Antibody variants against a carrier domain-containing protein from Opitutae

This site on the carrier domain-containing protein from Opitutae posed a problem of mixed chemistry. Exposed methionine, phenylalanine and valine side chains lay among aspartates and glutamates, so the antibody Fv had to cover nonpolar surface right beside charges that are costly to bury without a partner.

Target sequence: MPSKQEIETLVLETVSLLAKDFEIPTLETPNSDSLLFGPEAPLDSMALVNLIADLEDATLEAFGASITLADEKAMSARTSPFKDVQSITAAIAERL

Starting Fv: VH: QVQLVQSGAEVKKPGSSVKVSCKASGGTLSEKEYSWVRQAPGQGLEYLGYIFAGFDGIRYNQKFKGRVTITADKSTSTAYMELSSLRSEDTAVYYCAREDFDPRGKILGQYWGQGTMVTVSS VL: DVVMTQSPLSLPVTLGQPASISCRSSQSLDRGRHGGFLYWFQQRPGQSPRRLIYKVSNRDSGVPDRFSGSGSGTDFTLKISRVEAEDVGVYYCMQSVKITRTFGQGTKLEIK

Co-folded model of the target and the binder:
Amino acid sequence: MPSKQEIETLVLETVSLLAKDFEIPTLETPNSDSLLFGPEAPLDSMALVNLIADLEDATLEAFGASITLADEKAMSARTSPFKDVQSITAAIAERL
Amino acid sequence: QVQLVQSGAEVKKPGSSVKVSCKASGGTLSEKEYSWVRQAPGQGLEYLGYIFAGFDGIRYNQKFKGRVTITADKSTSTAYMELSSLRSEDTAVYYCAREDFDPRGKILGQYWGQGTMVTVSS
Amino acid sequence: DVVMTQSPLSLPVTLGQPASISCRSSQSLDRGRHGGFLYWFQQRPGQSPRRLIYKVSNRDSGVPDRFSGSGSGTDFTLKISRVEAEDVGVYYCMQSVKITRTFGQGTKLEIK
Repeated sequence: MPSKQEIETLVLETVSLLAKDFEIPTLETPNSDSLLFGPEAPLDSMALVNLIADLEDATLEAFGASITLADEKAMSARTSPFKDVQSITAAIAERL
Repeated sequence: QVQLVQSGAEVKKPGSSVKVSCKASGGTLSEKEYSWVRQAPGQGLEYLGYIFAGFDGIRYNQKFKGRVTITADKSTSTAYMELSSLRSEDTAVYYCAREDFDPRGKILGQYWGQGTMVTVSS
Repeated sequence: DVVMTQSPLSLPVTLGQPASISCRSSQSLDRGRHGGFLYWFQQRPGQSPRRLIYKVSNRDSGVPDRFSGSGSGTDFTLKISRVEAEDVGVYYCMQSVKITRTFGQGTKLEIK
């Protein structure tokens, strides 16, 4: 099982790569507190759906796990798992 | 089969507000984006904004500078668009559209409402 | 805002013949390995718009294969290989690379 730090590193790397492709400068060097999706956050819906795909692919490659981030649990969560880096890291950890 | 049914036509005075509803029937509660597009008589399409339901992802066309408010009620599968401080140039057909994604974020399909005519006249 | 420019604005076509619509954007719509964020819509007379093509070249479900999209960067094309009577309407391109999505001004396709 990867540590939370290993998972967060994966998330930060994946967000950085997507930000470069999508020309989102504020996310090219993200940290644990970086906002991703939500009111005033930098990703729009298209960037978010591509980030989800990228993270699922990276998780499979790095940890051998096929996970689904946008499942019923994510849809019903009181706090969006896509709000920031910390939230997505936790959501990945929960599904490993 | 997903169907989007919008509220009926409205006649409004300048300076007032209008709120258009868009109720979805059928389909799943998977990740859904509700967007709003308008079309003035004889003109092209103009994007107003969207809400990515379930995650509070809301974005607006800057042209409207806080006059537009988009919301959704997941329990009724209904999206709303409210346009305030109405002007005569806001006379248009207002369309809602819903885009569905699979769990991997792939685009599955798009559905459009029938449109709502909003007429702004003194 | 990203400006989307279509040509021609009016396109009379003989039934059964091909048709081609051009769309140019004021900035690149390419997003690396994620593809291009260019979409095509059809609006038949008196009807709501309908998406035909998403992400440059992918047909939506139920869209006939006589419709195809191509292009990259700032230049994109919608082609209809054999125009049918039901294809009459206005066609719009749209970009979604920026928060404010924008449409081209539309191309009216008519049977002559």

All structures and effects here were computed, not measured, with each effect based on a prediction model's rating of the interface. Numbering is sequential along each chain and follows no antibody scheme. Each step was made from, and compared with, the best design so far, called the template.

Step 1. Light-chain Arg31 to Trp was combined with light-chain Arg33 to Thr. Arg31 had rested against target Phe22 and formed a salt bridge with target Glu23, while Arg33 paired with target Asp54. The result was a large predicted loss. No reliable pose emerged, so the cause is uncertain: removing both positive charges at once, or adding the bulky indole, may have been responsible.

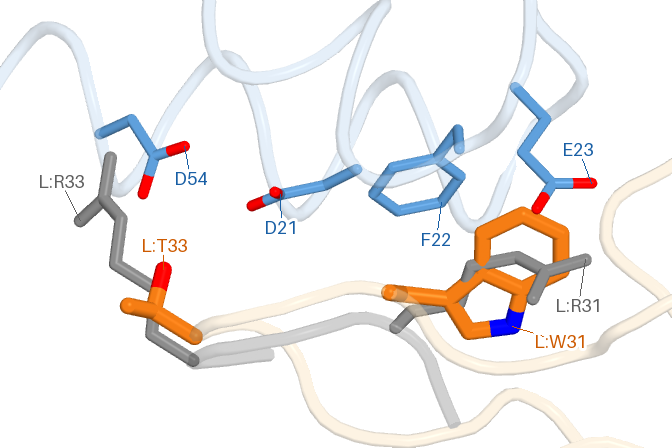
Light-chain Arg31 to Trp and Arg33 to Thr, with old side chains gray, new ones orange, and target Asp21, Phe22, Glu23 and Asp54 blue. These views use one predicted model apiece and draw its polar contacts as dashes; a bond that most other predictions lack is treated as absent in the text.

Step 2. Heavy-chain Glu33 to Thr replaced a hydrogen-bond partner of target Ser45, and heavy-chain Arg104 to Asn replaced a salt-bridge partner of target Glu56 and Asp57. The variant was predicted to bind worse. It could not be placed confidently on the target. The shorter side chains may have fallen short of their partners, but neither swap was tested alone.

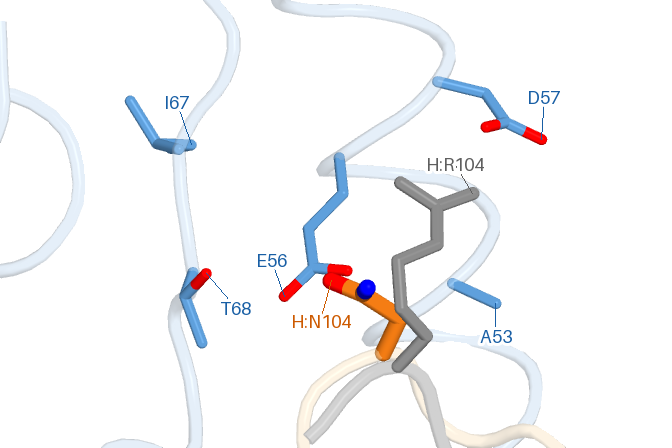
Heavy-chain Arg104 to Asn, near target Glu56, Asp57 and Thr68.

Step 3. Heavy-chain Leu29 to Trp, at a position without steady target contact, accompanied light-chain Arg31 to Val, at the contact with target Phe22 and Glu23. Predicted binding was essentially unchanged, and the template stayed. Trp29 found no steady partner, while Val31 lay against target Asp21 and Phe22. Light-chain Lys98 took over the salt bridge to target Glu23, which may have compensated.

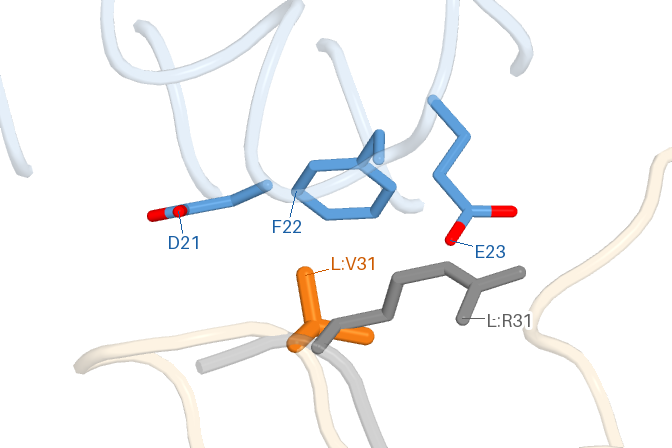
Light-chain Arg31 to Val, beside target Asp21, Phe22 and Glu23.

Step 4. Heavy-chain Tyr50 to Ala removed a side chain that touched target Ser45 and hydrogen-bonded to its backbone. The swap was predicted to be neutral and was not kept. Ala50 made no steady contact, but heavy-chain Arg59 now touched target Asp44, suggesting that neighbours could make up for the ring.

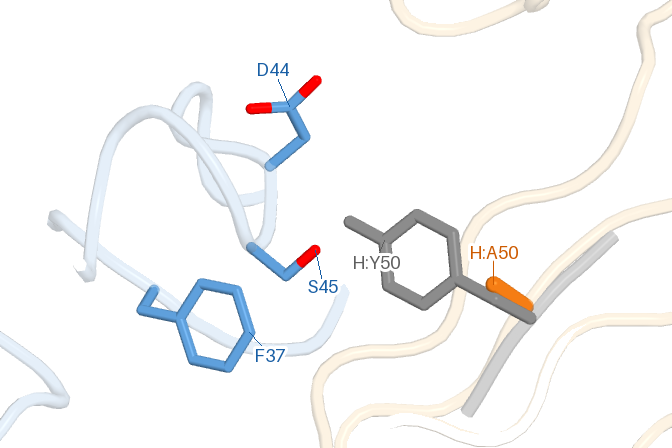
Heavy-chain Tyr50 to Ala, with target Phe37, Asp44 and Ser45.

Step 5. Heavy-chain Phe52 to Val and Phe55 to Tyr altered two rings lying against target Phe37. Phe52 had also touched target Ser45 and Leu48, and Phe55 target Met75 and Phe82. This variant was a poorer predicted binder, with no dependable pose. Valine may have been too short, or the tyrosine hydroxyl ill suited to the nonpolar patch.

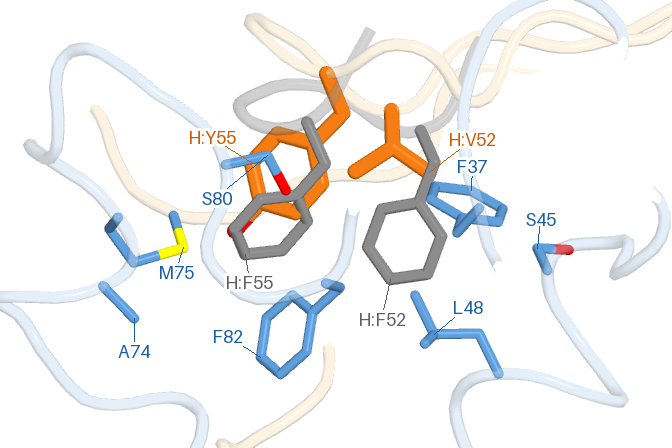
Heavy-chain Phe52 to Val and Phe55 to Tyr, laid onto the earlier pose, with target Phe37, Leu48, Met75 and Phe82.

Step 6. Heavy-chain Glu31 to Asp shortened a residue touching target Ala70 and Met75, while light-chain Arg33 to Tyr replaced the salt-bridge partner of target Asp54. Predicted binding was about the same, and neither swap was retained. Asp31 kept only the Met75 contact, and Tyr33 merely grazed target Asp21 and Asp54. That one salt bridge therefore seemed dispensable.

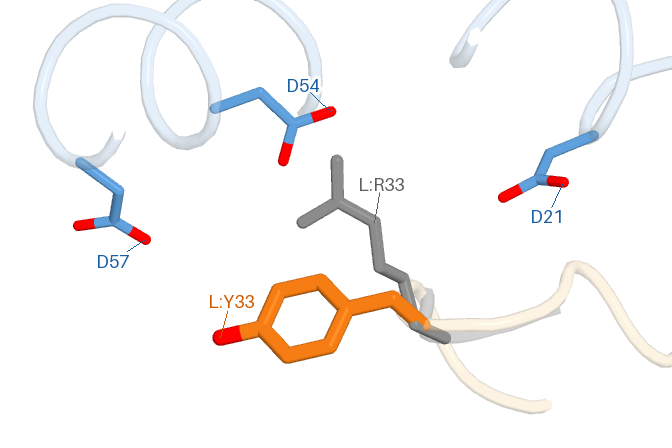
Light-chain Arg33 to Tyr, near target Asp21, Asp54 and Asp57.

Step 7. Heavy-chain Arg104 to His changed the CDR-H3 residue paired with target Glu56 and Asp57. It gave a large predicted gain and became the template. His104 hydrogen-bonded to target Glu56 and sat against both it and target Thr68, which heavy-chain Pro103 stopped touching. A compact ring able to pack and hydrogen-bond apparently suited this spot better than a long, flexible cation, despite the nearby acids.

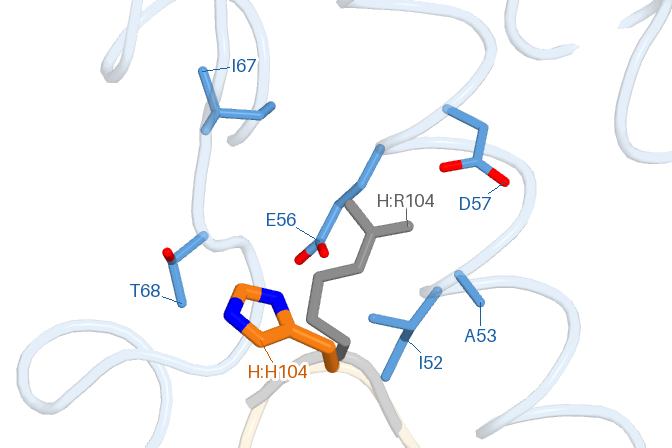
Heavy-chain Arg104 to His, with target Glu56, Asp57 and Thr68.

Step 8. Heavy-chain Glu31 to Gln was paired with light-chain Ser96 to Val. Glu31 had touched target Met75, and Ser96 had only brushed target Asp44 and Met46. Predicted binding was improved, and both swaps were carried forward. Gln31 stayed on Met75, and Val96 settled against Met46. Removing a charge beside one methionine or adding nonpolar surface against the other could explain the gain.

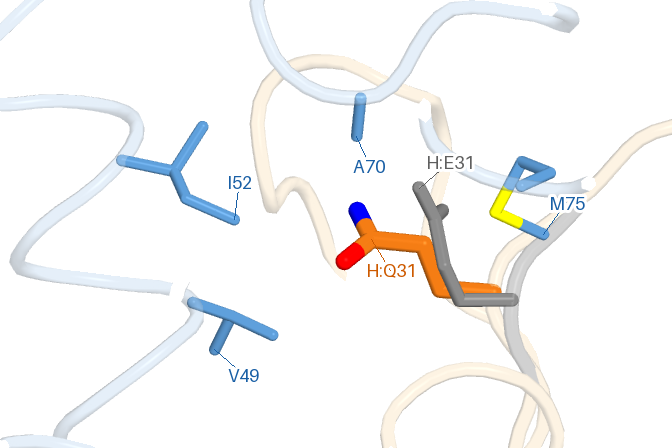
Heavy-chain Glu31 to Gln, among target Val49, Ile52, Ala70 and Met75.

Step 9. Light-chain His34 to Tyr enlarged a ring that hydrogen-bonded to target Asp21 and Asp54 and also touched target Phe22 and Asn50. The swap was predicted to be neutral, so histidine remained. Tyr34 kept the packing and the Asp54 bond, lost the Asp21 bond and reached target Leu18, changes that may have cancelled out.

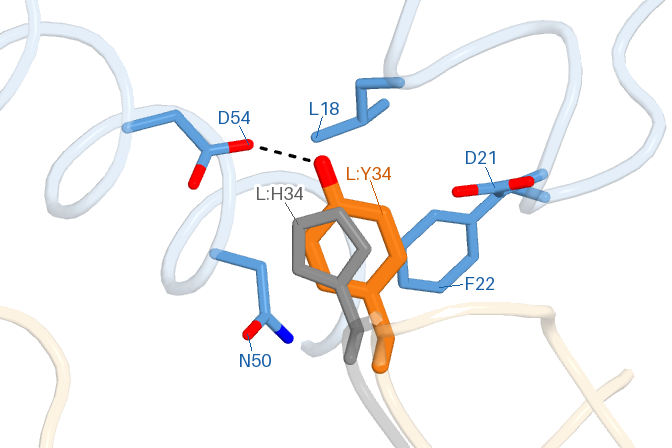
Light-chain His34 to Tyr, with target Leu18, Asp21, Phe22, Asn50 and Asp54.

Step 10. Heavy-chain Phe101 to Asn replaced the ring lying over target Met46 and Val49. The variant was predicted to bind far worse. Asn101 scarcely reached Val49 and no longer met Met46. A small polar amide probably could not cover this hydrophobic face of the helix.

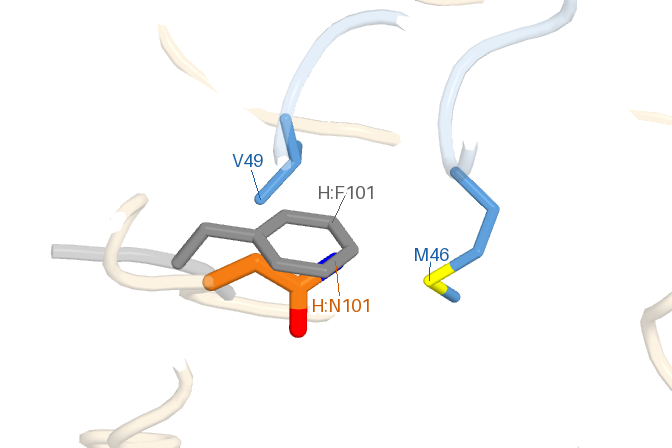
Heavy-chain Phe101 to Asn, beside target Met46 and Val49.

Step 11. Light-chain His34 to Gln exchanged the ring bonded to target Asp21 and Asp54 for a flexible amide. Predicted binding was reduced. Gln34 still touched target Asp21, Phe22 and Asn50 but made neither hydrogen bond, and packing elsewhere on target Met46, Leu48 and Glu56 was lost. Since tyrosine had been tolerated, a ring that could bond to Asp54 seemed to matter.

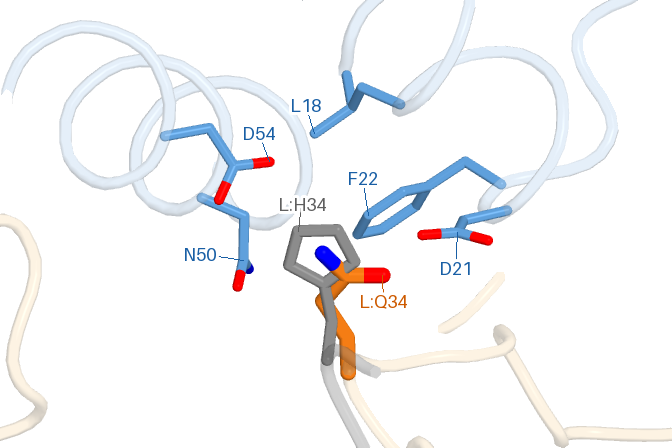
Light-chain His34 to Gln, near target Asp21, Phe22, Asn50 and Asp54.

Step 12. Heavy-chain Gly105 to Pro changed a residue in only glancing contact with target Val49. The swap was predicted to be strongly deleterious. Pro105 made no steady contact, and neighbouring heavy-chain His104 lost its hold on target Thr68. Proline's restricted backbone may have prevented a loop shape that glycine allowed.

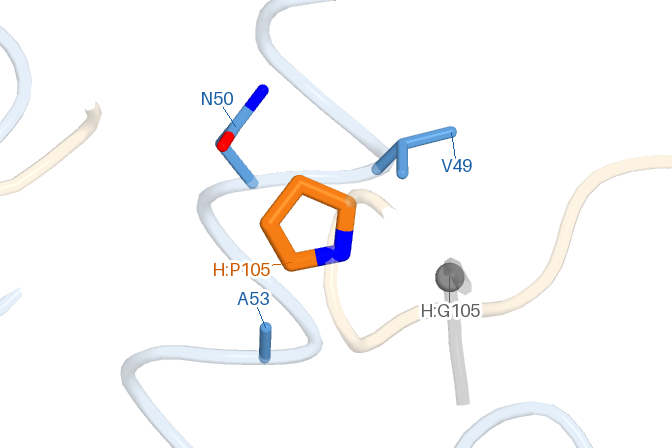
Heavy-chain Gly105 to Pro, with the old binder laid onto the new pose near target Val49, Asn50 and Ala53.

Step 13. Heavy-chain Gln31 to Ile and Phe52 to Met were made together. Gln31 had touched target Met75, and Phe52 target Phe37, Ser45, Leu48 and Val49. The variant was a better predicted binder and became the template. Ile31 spanned target Val49, Ala70 and Met75, whereas Met52 retained only target Phe37 and Ser45. Broader nonpolar packing by isoleucine was a plausible cause, but the two swaps were not separated.

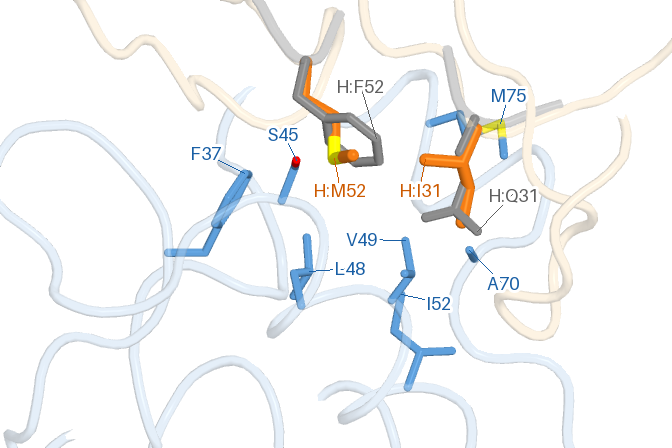
Heavy-chain Gln31 to Ile and Phe52 to Met, with target Phe37, Ser45, Val49, Ala70 and Met75.

Step 14. Heavy-chain Asp56 to Gly removed a side chain from a residue skirting target Gly38 and Pro39. Predicted binding was effectively unchanged, and the swap was not kept. Gly56 made the same faint contacts, suggesting that the carboxylate had contributed little.

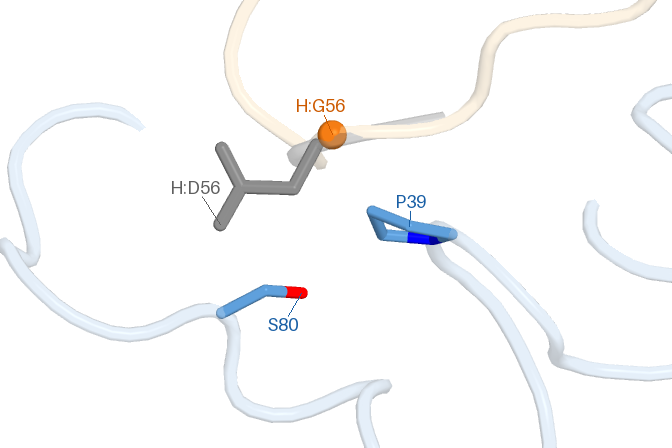
Heavy-chain Asp56 to Gly, near target Pro39 and Ser80.

Step 15. Heavy-chain Gly54 to Ser added a side chain where glycine had hardly reached target Met75. The swap was predicted to be beneficial and entered the template. Ser54 lay against Met75, and heavy-chain Phe55 gained contact with target Ala74. The small side chain probably filled a gap beside the methionine.

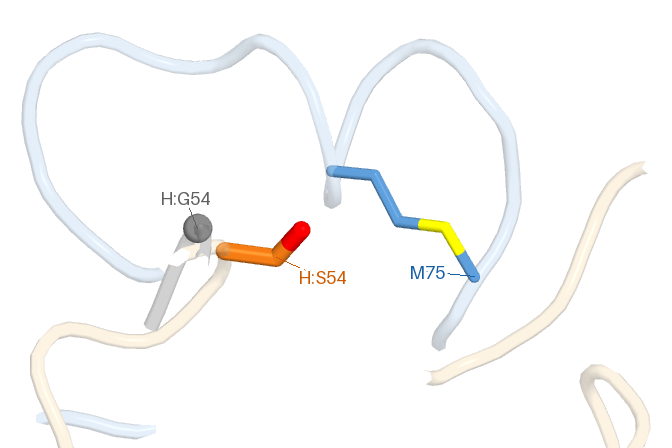
Heavy-chain Gly54 to Ser, beside target Met75.

Step 16. Light-chain His34 to Tyr was tried on the updated template, where histidine still bonded to target Asp21 and Asp54. There was no appreciable predicted gain or loss, and histidine stayed. Tyr34 again kept the Asp54 bond and traded the Asp21 bond for contact with target Leu18, apparently an even exchange.

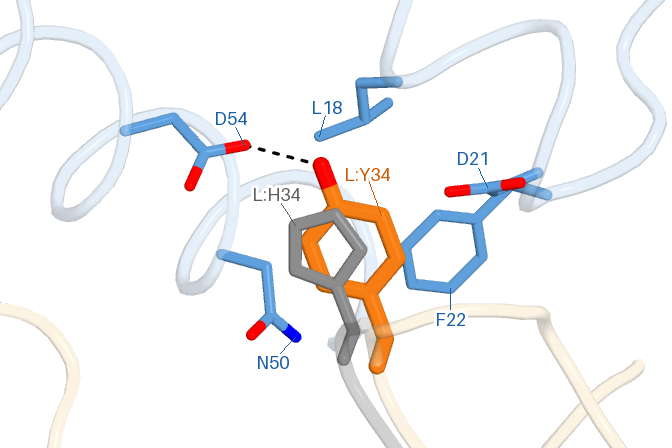
Light-chain His34 to Tyr, among target Leu18, Asp21, Phe22, Asn50 and Asp54.

The best design came from step 15. It carried heavy-chain Glu31 to Ile, Phe52 to Met, Gly54 to Ser and Arg104 to His, plus light-chain Ser96 to Val. It was predicted to bind far better than the start, with a confidently modelled interface.

Final Fv: VH: QVQLVQSGAEVKKPGSSVKVSCKASGGTLSIKEYSWVRQAPGQGLEYLGYIMASFDGIRYNQKFKGRVTITADKSTSTAYMELSSLRSEDTAVYYCAREDFDPHGKILGQYWGQGTMVTVSS VL: DVVMTQSPLSLPVTLGQPASISCRSSQSLDRGRHGGFLYWFQQRPGQSPRRLIYKVSNRDSGVPDRFSGSGSGTDFTLKISRVEAEDVGVYYCMQVVKITRTFGQGTKLEIK

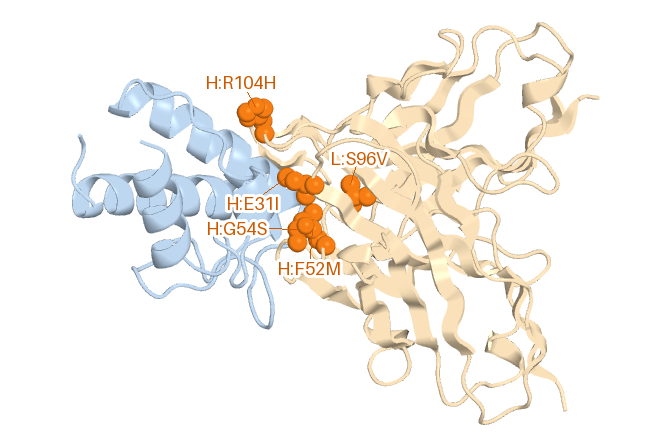
The final complex, with the target pale blue, the binder pale orange and side chains that differ from the start as orange spheres.

The predictions favored nonpolar cover for the target's exposed hydrophobic residues. Target Met46 and Val49 called for a large hydrophobic side chain such as heavy-chain Phe101, with light-chain Val96 also on Met46. Around target Phe37 and Met75, the preferred set was heavy-chain Ile31, Met52 and Phe55, with a small serine at heavy-chain 54. Within that set, only the serine was tested alone.

At the acids, the predictions favored hydrogen-bonding rings: histidine at heavy-chain 104 for target Glu56, and histidine or tyrosine at light-chain 34 for target Asp54. Heavy-chain Glu33 and light-chain Arg101 bonded to target Ser45, and heavy-chain Arg59 to the nearby target backbone, although none was varied alone.

The predictions argued against a small polar residue at heavy-chain 101, proline at heavy-chain 105 and glutamine at light-chain 34. Paired swaps to heavy-chain Thr33 and Asn104, or Val52 and Tyr55, were also disfavored. Light-chain Arg31 and Arg33 each appeared replaceable, but changing both, to tryptophan and threonine, brought a large predicted loss.